Nanobody variants against Gp47

The target is the protein Gp47, or possibly one domain of it, and the binder is a 121-residue nanobody.

Target sequence: MDKKALLFERLRQRSESSLASGGDGFIFASMLAFDIGLNTRTIRGMLDSAVKNGTLEKKERGAGRAHKYRTIQ

Starting nanobody: QVQLVESGGGLVQAGGSLRLSCAASGFTFSTNNMHWYRQAPGKEREWVAAILRIGGRTHYADSVKGRFTISRDNAKNTVYLQMNSLKPEDTAVYYCNVELFRGSVVVDDYWGQGTQVTVSS

Backbone model:
Amino acid sequence: MDKKALLFERLRQRSESSLASGGDGFIFASMLAFDIGLNTRTIRGMLDSAVKNGTLEKKERGAGRAHKYRTIQ
Amino acid sequence: QVQLVESGGGLVQAGGSLRLSCAASGFTFSTNNMHWYRQAPGKEREWVAAILRIGGRTHYADSVKGRFTISRDNAKNTVYLQMNSLKPEDTAVYYCNVELFRGSVVVDDYWGQGTQVTVSS
Repeated sequence: MDKKALLFERLRQRSESSLASGGDGFIFASMLAFDIGLNTRTIRGMLDSAVKNGTLEKKERGAGRAHKYRTIQ
Repeated sequence: QVQLVESGGGLVQAGGSLRLSCAASGFTFSTNNMHWYRQAPGKEREWVAAILRIGGRTHYADSVKGRFTISRDNAKNTVYLQMNSLKPEDTAVYYCNVELFRGSVVVDDYWGQGTQVTVSS
């Protein structure tokens, strides 16, 4: 199983659940790192690459805050 | 300065319809996602609908699918929520939300002050 494919499927699932619960769909990289069993730096690297190529969205909140990611639905 | 002003709320009987408007200013309207949320007294805020910057795609919470329609008019910088077949459970303050993008990154988000919708049985 491709870890990258699993990461994006898990993100999609969590984004949908966040919206259903009144959230904004953005999910912390640390939560996804826990799900996948990889360190957060590795997860952010994969997610940031997808953001750069326009296949994911990212939310930044002020200096020093953790980054959050959402699938484009 | 970003401003979102909701209007069109009011009192309506169950089964009726309302159209909410959210007039936007202070940003490039067509390049941002617009959302509707609602919050009933004593309950957590609930996401209702979205209209996305890419392709104008729309998404809805399951509780409103088939009854509510989100749309926007870029010439008027206004997003709408057409609410049909209203139920008492739809009673809430409805909020408009914008996500401001730089590329694929939301750099800020803003909220309107809300408009009250009350559905009587």

The site on Gp47 centres on strand residues Leu56 to Lys59 and Arg70. Around them lie helical Glu16, Leu19 and Val51, and loop residues including Phe26, Ile72 and the terminal Gln73. Numbering is sequential along each chain, with no antibody scheme applied. Every structure and outcome here reflects a computed view of the interface rather than a bench measurement. Each mutant carries script-chosen swaps in the nanobody and is compared with the working design, the best up to that point.

Mutant 1. p.Val105Gly removes a CDR3 side chain that rests against target Lys58 and Glu60. The predicted outcome for engagement of the target is a loss, and the starting design stays. The mutant cannot be placed reliably on Gp47. Glycine probably gives up both the packing and valine's preference for an extended backbone.

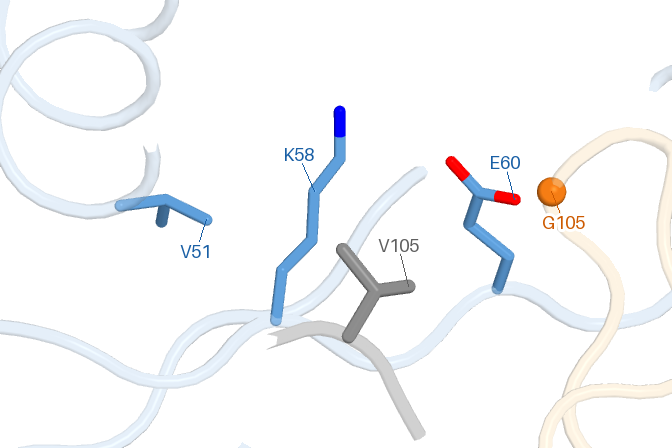
p.Val105Gly overlaid on the earlier pose near target Val51, Lys58 and Glu60, with the old side chain gray, the new one orange and target residues blue. Here and below, any dashes link polar atoms that lie close in one sampled model; some don't hold up in repeat predictions, and the text doesn't count them.

Mutant 2. p.Asn33Thr, p.Leu52Asn and p.Val106Phe come together. Asn33 in CDR1 grazes target Glu57 and Arg70, and Leu52 in CDR2 grazes target Gln73. Val106 lies against target Phe26 and Lys59 and pairs its backbone with target Lys58 and Glu60. The swaps likely make a looser binder and are dropped. No dependable pose emerges. Phenylalanine may crowd the backbone pairing, though no swap is isolated.

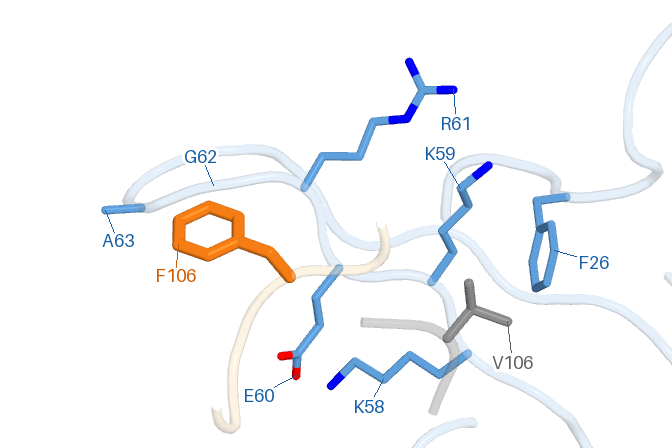
p.Val106Phe overlaid on the earlier pose, with target Phe26, Lys58, Lys59 and Glu60.

Mutant 3. The swaps are p.Gly55Arg, p.Ser104Asn and p.Asp109Asn. Gly55 in CDR2 has no lasting contact. In CDR3, Ser104 touches target Val51 and pairs backbones with target Lys58, while Asp109 forms a salt bridge with target Lys59. Binding is expected to increase, and this becomes the working design.

Asn104 keeps the pairing and hydrogen-bonds to the backbone of target Val51. Arg55 finds no steady partner, and Asn109 only brushes target Lys59. Leu52 settles against target Gln73, while framework Tyr37 and Trp47 lose contact with target Gly23 and Leu19, respectively. The new contacts may outweigh these losses, but credit belongs to the set.

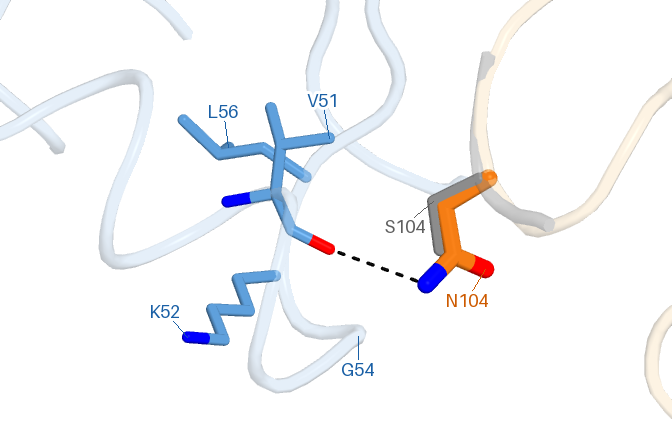
p.Ser104Asn with target Val51, Lys52, Gly54 and Leu56.

Mutant 4. p.Asp108Lys reverses the charge of a CDR3 residue with no stable target contact. The modelled outcome is a loss of engagement, so Asp108 stays. Lys108 has no partner either, and binder Ile54 loses its packing against target Ile72. The contacts do not explain this indirect effect.

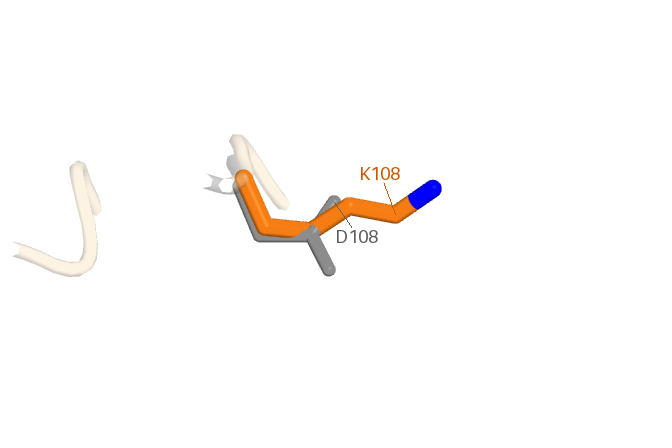
p.Asp108Lys, with no target residue close enough to draw.

Mutant 5. p.Phe101Tyr and p.Asn109Gln alter CDR3, where Phe101 leans on target Glu57 and Asn109 skims target Lys59. The pair likely makes a much looser binder and is set aside. The binding arrangement becomes uncertain. The added hydroxyl may fit poorly beside target Glu57, but the glutamine could also be responsible.

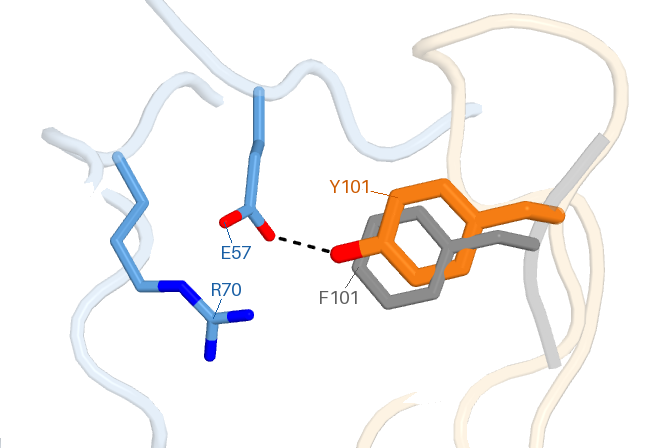
p.Phe101Tyr with target Glu57 and Arg70.

Mutant 6. p.Asn104Gly and p.Val105Gly strip neighbouring side chains. Asn104 hydrogen-bonds to the backbones of target Val51 and Lys58, and Val105 packs against target Lys58 and Glu60. Binding is expected to fall sharply, and the working design stands. No convincing pose is found. Mutant 1 already implicates Gly105, and consecutive glycines may leave this segment too flexible to pair with the target strand.

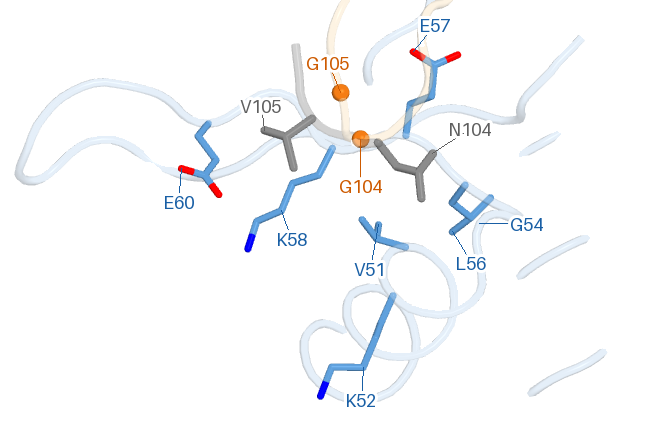
p.Asn104Gly and p.Val105Gly with target Val51, Leu56, Lys58 and Glu60.

Mutant 7. p.Leu52Tyr puts an aromatic ring where leucine meets target Gln73. The predicted outcome for engagement is an improvement, and the swap is carried forward. Tyr52 keeps that contact, and Arg55 now packs against target Gln73 and pairs with its backbone. Binder His59 stops packing there, while Trp47 touches target Gly22. The broader side chain plausibly seats CDR2 better against the end of the target chain.

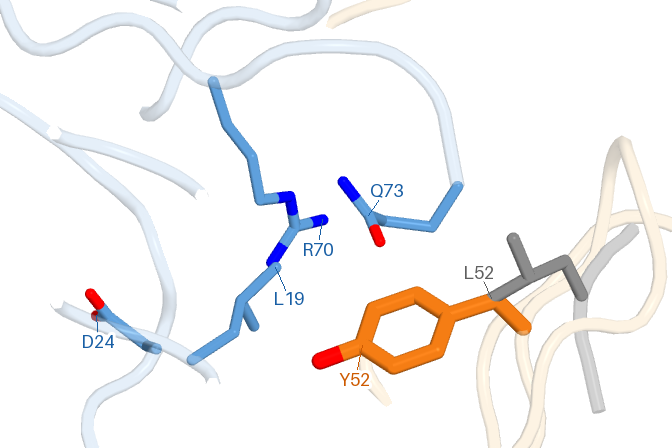
p.Leu52Tyr with target Leu19, Asp24, Arg70 and Gln73.

Mutant 8. p.Tyr52Phe removes the hydroxyl from the ring beside target Gln73. This likely makes the binder neither tighter nor looser, and Tyr52 is retained. Phe52 nestles against target Leu19, Arg70 and Gln73, suggesting that the ring matters more than the hydroxyl.

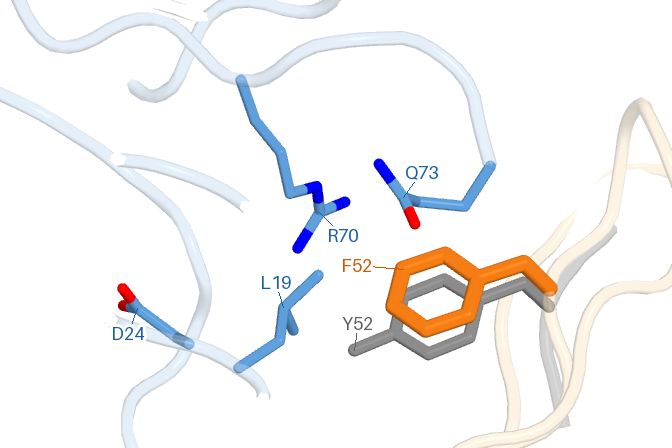
p.Tyr52Phe with target Leu19, Asp24, Arg70 and Gln73.

Mutant 9. The swaps are p.Arg57Tyr, p.Glu99Trp and p.Val106Asp. Arg57 in CDR2 forms a salt bridge with target Glu16 and hydrogen-bonds to target Gln73. Glu99 in CDR3 pairs with the charge of target Arg70, and Val106 contacts target Phe26, Lys58 and Lys59. Binding is expected to drop steeply, so none is kept. The complex has no trustworthy pose. Lost charge pairing and a carboxylate at a greasy contact are both plausible causes.

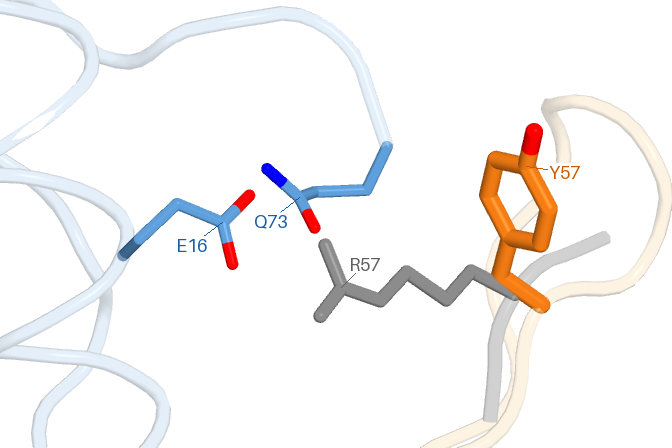
p.Arg57Tyr overlaid on the earlier pose, with target Glu16 and Gln73.

Mutant 10. p.Arg53Ser shortens the CDR2 residue that forms a salt bridge with target Glu57. The computed outcome is a large loss of engagement, and Arg53 stays. The nanobody has no well-defined placement. Serine lacks arginine's charge and reach, so this lone swap points to the salt bridge as an anchor.

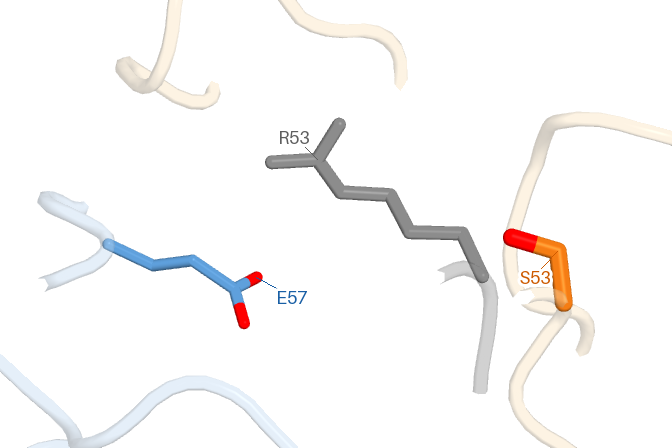
p.Arg53Ser with target Glu57.

Mutant 11. p.Arg53Tyr replaces the same partner of target Glu57 with a large, neutral side chain. It likely makes a far looser binder and is discarded. Tyr53 makes no sustained contact, and binder Asn104 shifts its hydrogen bond from the backbone of target Val51 to that of Leu56. Bulk apparently cannot substitute for positive charge.

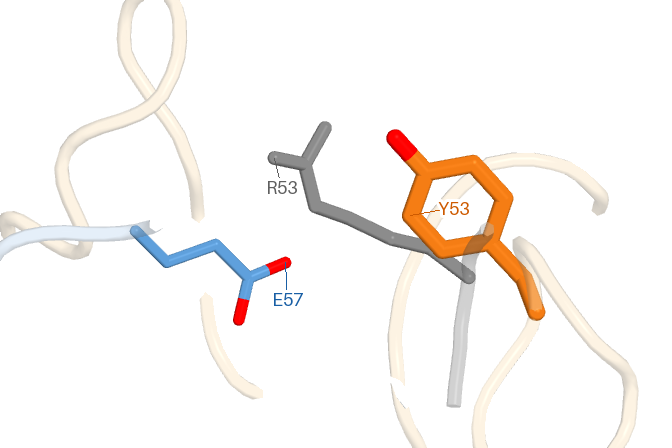
p.Arg53Tyr with target Glu57.

Mutant 12. p.Phe101Leu trades the ring resting on target Glu57 for a smaller aliphatic group. Binding is expected to increase, and Leu101 joins the working design. It still packs against target Glu57. Binder Glu99 now sits close to that same acid, normally an unfavorable arrangement. Leucine may simply fit better, but the contacts do not account for the gain.

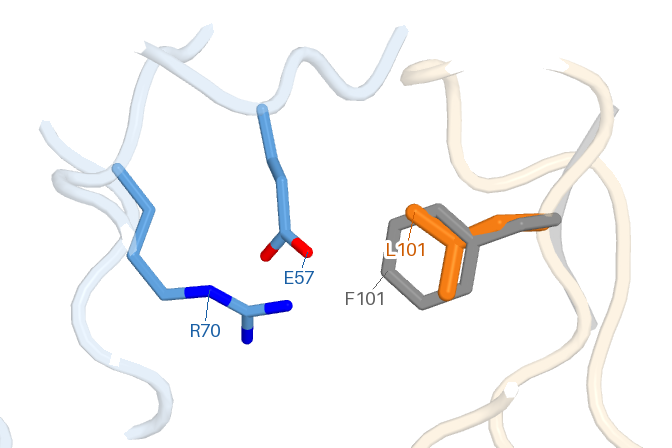
p.Phe101Leu with target Glu57 and Arg70.

Mutant 13. p.Arg57His, p.Glu99His and p.Asn109Lys are combined. Arg57 holds target Glu16 and Gln73, Glu99 bridges to target Arg70 near Glu57, and Asn109 lightly touches target Lys59. The predicted outcome is a heavy loss of engagement, and the set is dropped. No reliable complex results. Short, mostly neutral histidines probably cannot maintain the salt bridges, and Lys109 may repel target Lys59.

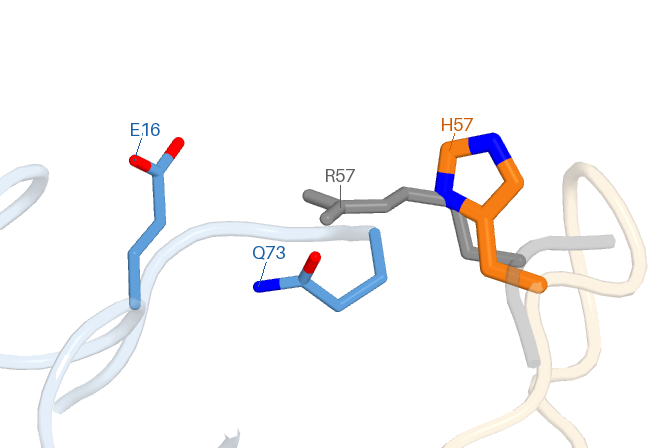
p.Arg57His with target Glu16 and Gln73.

Mutant 14. p.Tyr52Val shrinks a side chain that now lies against target Leu19, Arg70 and Gln73. This likely makes a much looser binder, so tyrosine remains. The pose is no longer well determined. Valine is presumably too short to span this patch, consistent with leucine serving and aromatic rings serving better.

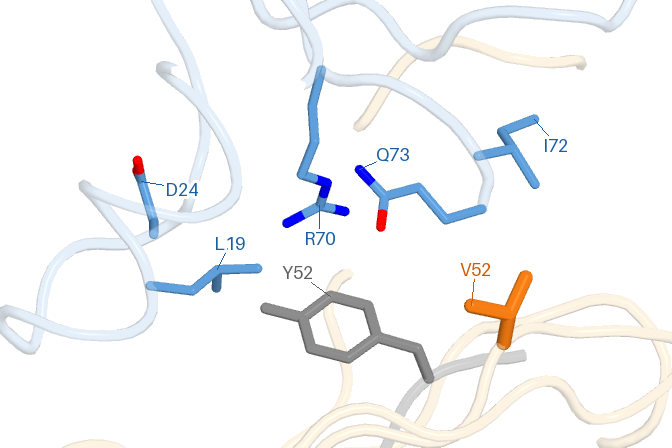
p.Tyr52Val with target Leu19, Arg70, Ile72 and Gln73.

Mutant 15. p.Thr31Ala changes a CDR1 residue with no regular contact, and p.Asn104Gly changes the residue bonded to the backbones of target Val51 and Lys58. Binding is expected to increase, and both swaps are carried forward.

Ala31 stays out of contact, and Gly104 retains only the pairing with target Lys58. Binder Asn33 gains a hydrogen bond to target Glu57, and Arg55 gains one to the backbone of target Ile72, while His59 loses its bond to target Gln73. Glu99 moves its salt bridge from target Arg70 to Lys59, escaping the nearby acid. This rearrangement may explain the gain, though neither swap is tested alone. Unlike mutant 6, this one keeps Val105.

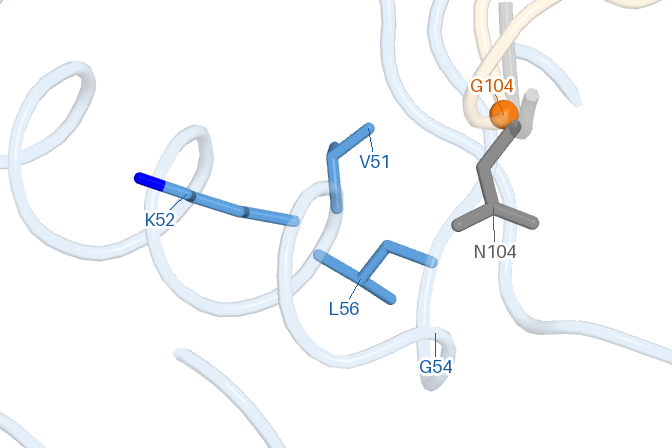
p.Asn104Gly with target Val51, Lys52, Gly54 and Leu56.

Mutant 16. The swaps are p.Arg55Pro, p.Arg57Gly and p.Asp108Tyr. Both arginines pair backbones with target Gln73; Arg55 also bonds to target Ile72, and Arg57 bridges to target Glu16. Asp108 has no steady partner. The modelled outcome is a large loss of engagement, and the working design is unchanged. No credible pose remains. Proline lacks a backbone NH and glycine cannot form a salt bridge, so the CDR2 network probably unravels.

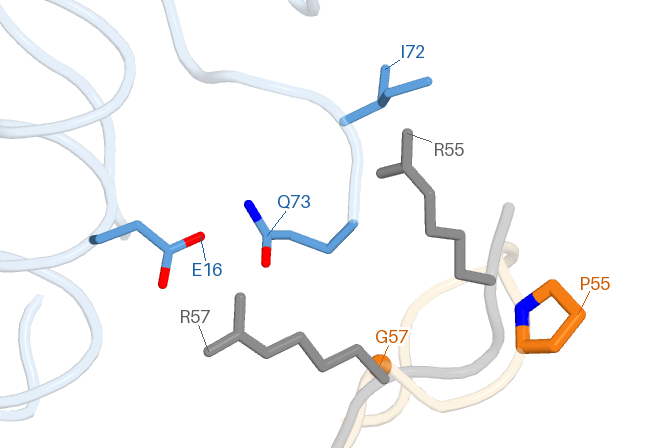
p.Arg57Gly and p.Arg55Pro overlaid on the earlier pose, with target Glu16, Ile72 and Gln73.

Mutant 17. p.Asn33His, p.Gly56Asp and p.Val107Pro touch each CDR. Asn33 hydrogen-bonds to target Glu57, Gly56 grazes target Gln73, and Val107 makes no lasting contact. Together they likely make a far looser binder and are not kept. The placement is unresolved. Proline could distort the neighbouring paired backbone, or the other swaps could crowd their contacts; the effects cannot be separated.

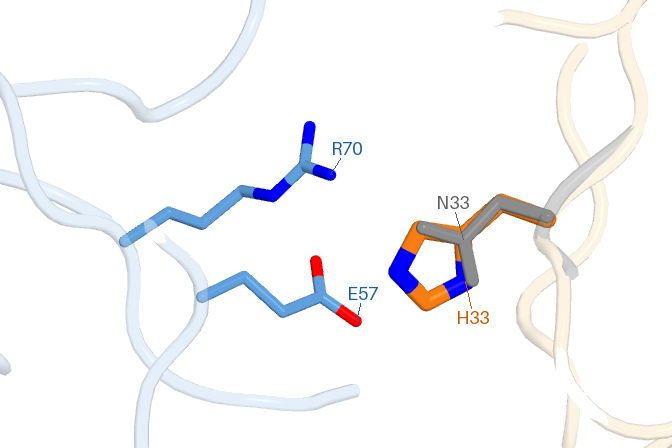
p.Asn33His overlaid on the earlier pose, with target Glu57 and Arg70.

The best design overall is mutant 15, predicted to bind far better than the start, with a confidently modelled interface. Its net swaps are p.Thr31Ala, p.Leu52Tyr, p.Gly55Arg, p.Phe101Leu, p.Ser104Gly and p.Asp109Asn.

Final nanobody: QVQLVESGGGLVQAGGSLRLSCAASGFTFSANNMHWYRQAPGKEREWVAAIYRIRGRTHYADSVKGRFTISRDNAKNTVYLQMNSLKPEDTAVYYCNVELLRGGVVVDNYWGQGTQVTVSS

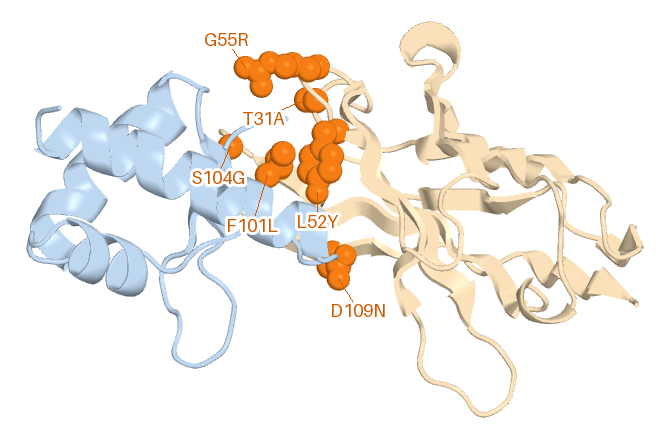
The whole final complex, with the target pale blue, the binder pale orange and side chains that differ from the start as orange spheres.

Against Gp47, the predictions favor a binder that combines complementary charges with backbone pairing. In CDR2, they favor arginine at 53 for target Glu57 and an aromatic ring at 52 against target Arg70 and Gln73, both supported by single swaps. Arg55 and Arg57 hold the target's terminus, with Arg57 also reaching target Glu16, although these are tested only in combinations.

In CDR3, they favor leucine over phenylalanine at 101, an acid at 99 near target Lys59, and residues 104 to 106 running alongside target Lys58. Glycine is acceptable at 104, while valines at 105 and 106 supply the packing. Asn33 in CDR1 adds a hydrogen bond to target Glu57.

The predictions argue against a neutral residue at 53, a short one at 52, glycine at 105 and lysine at 108. Less certainly, they also disfavor replacing Arg57, Glu99 or Val106, or placing proline in or beside the paired backbone segments.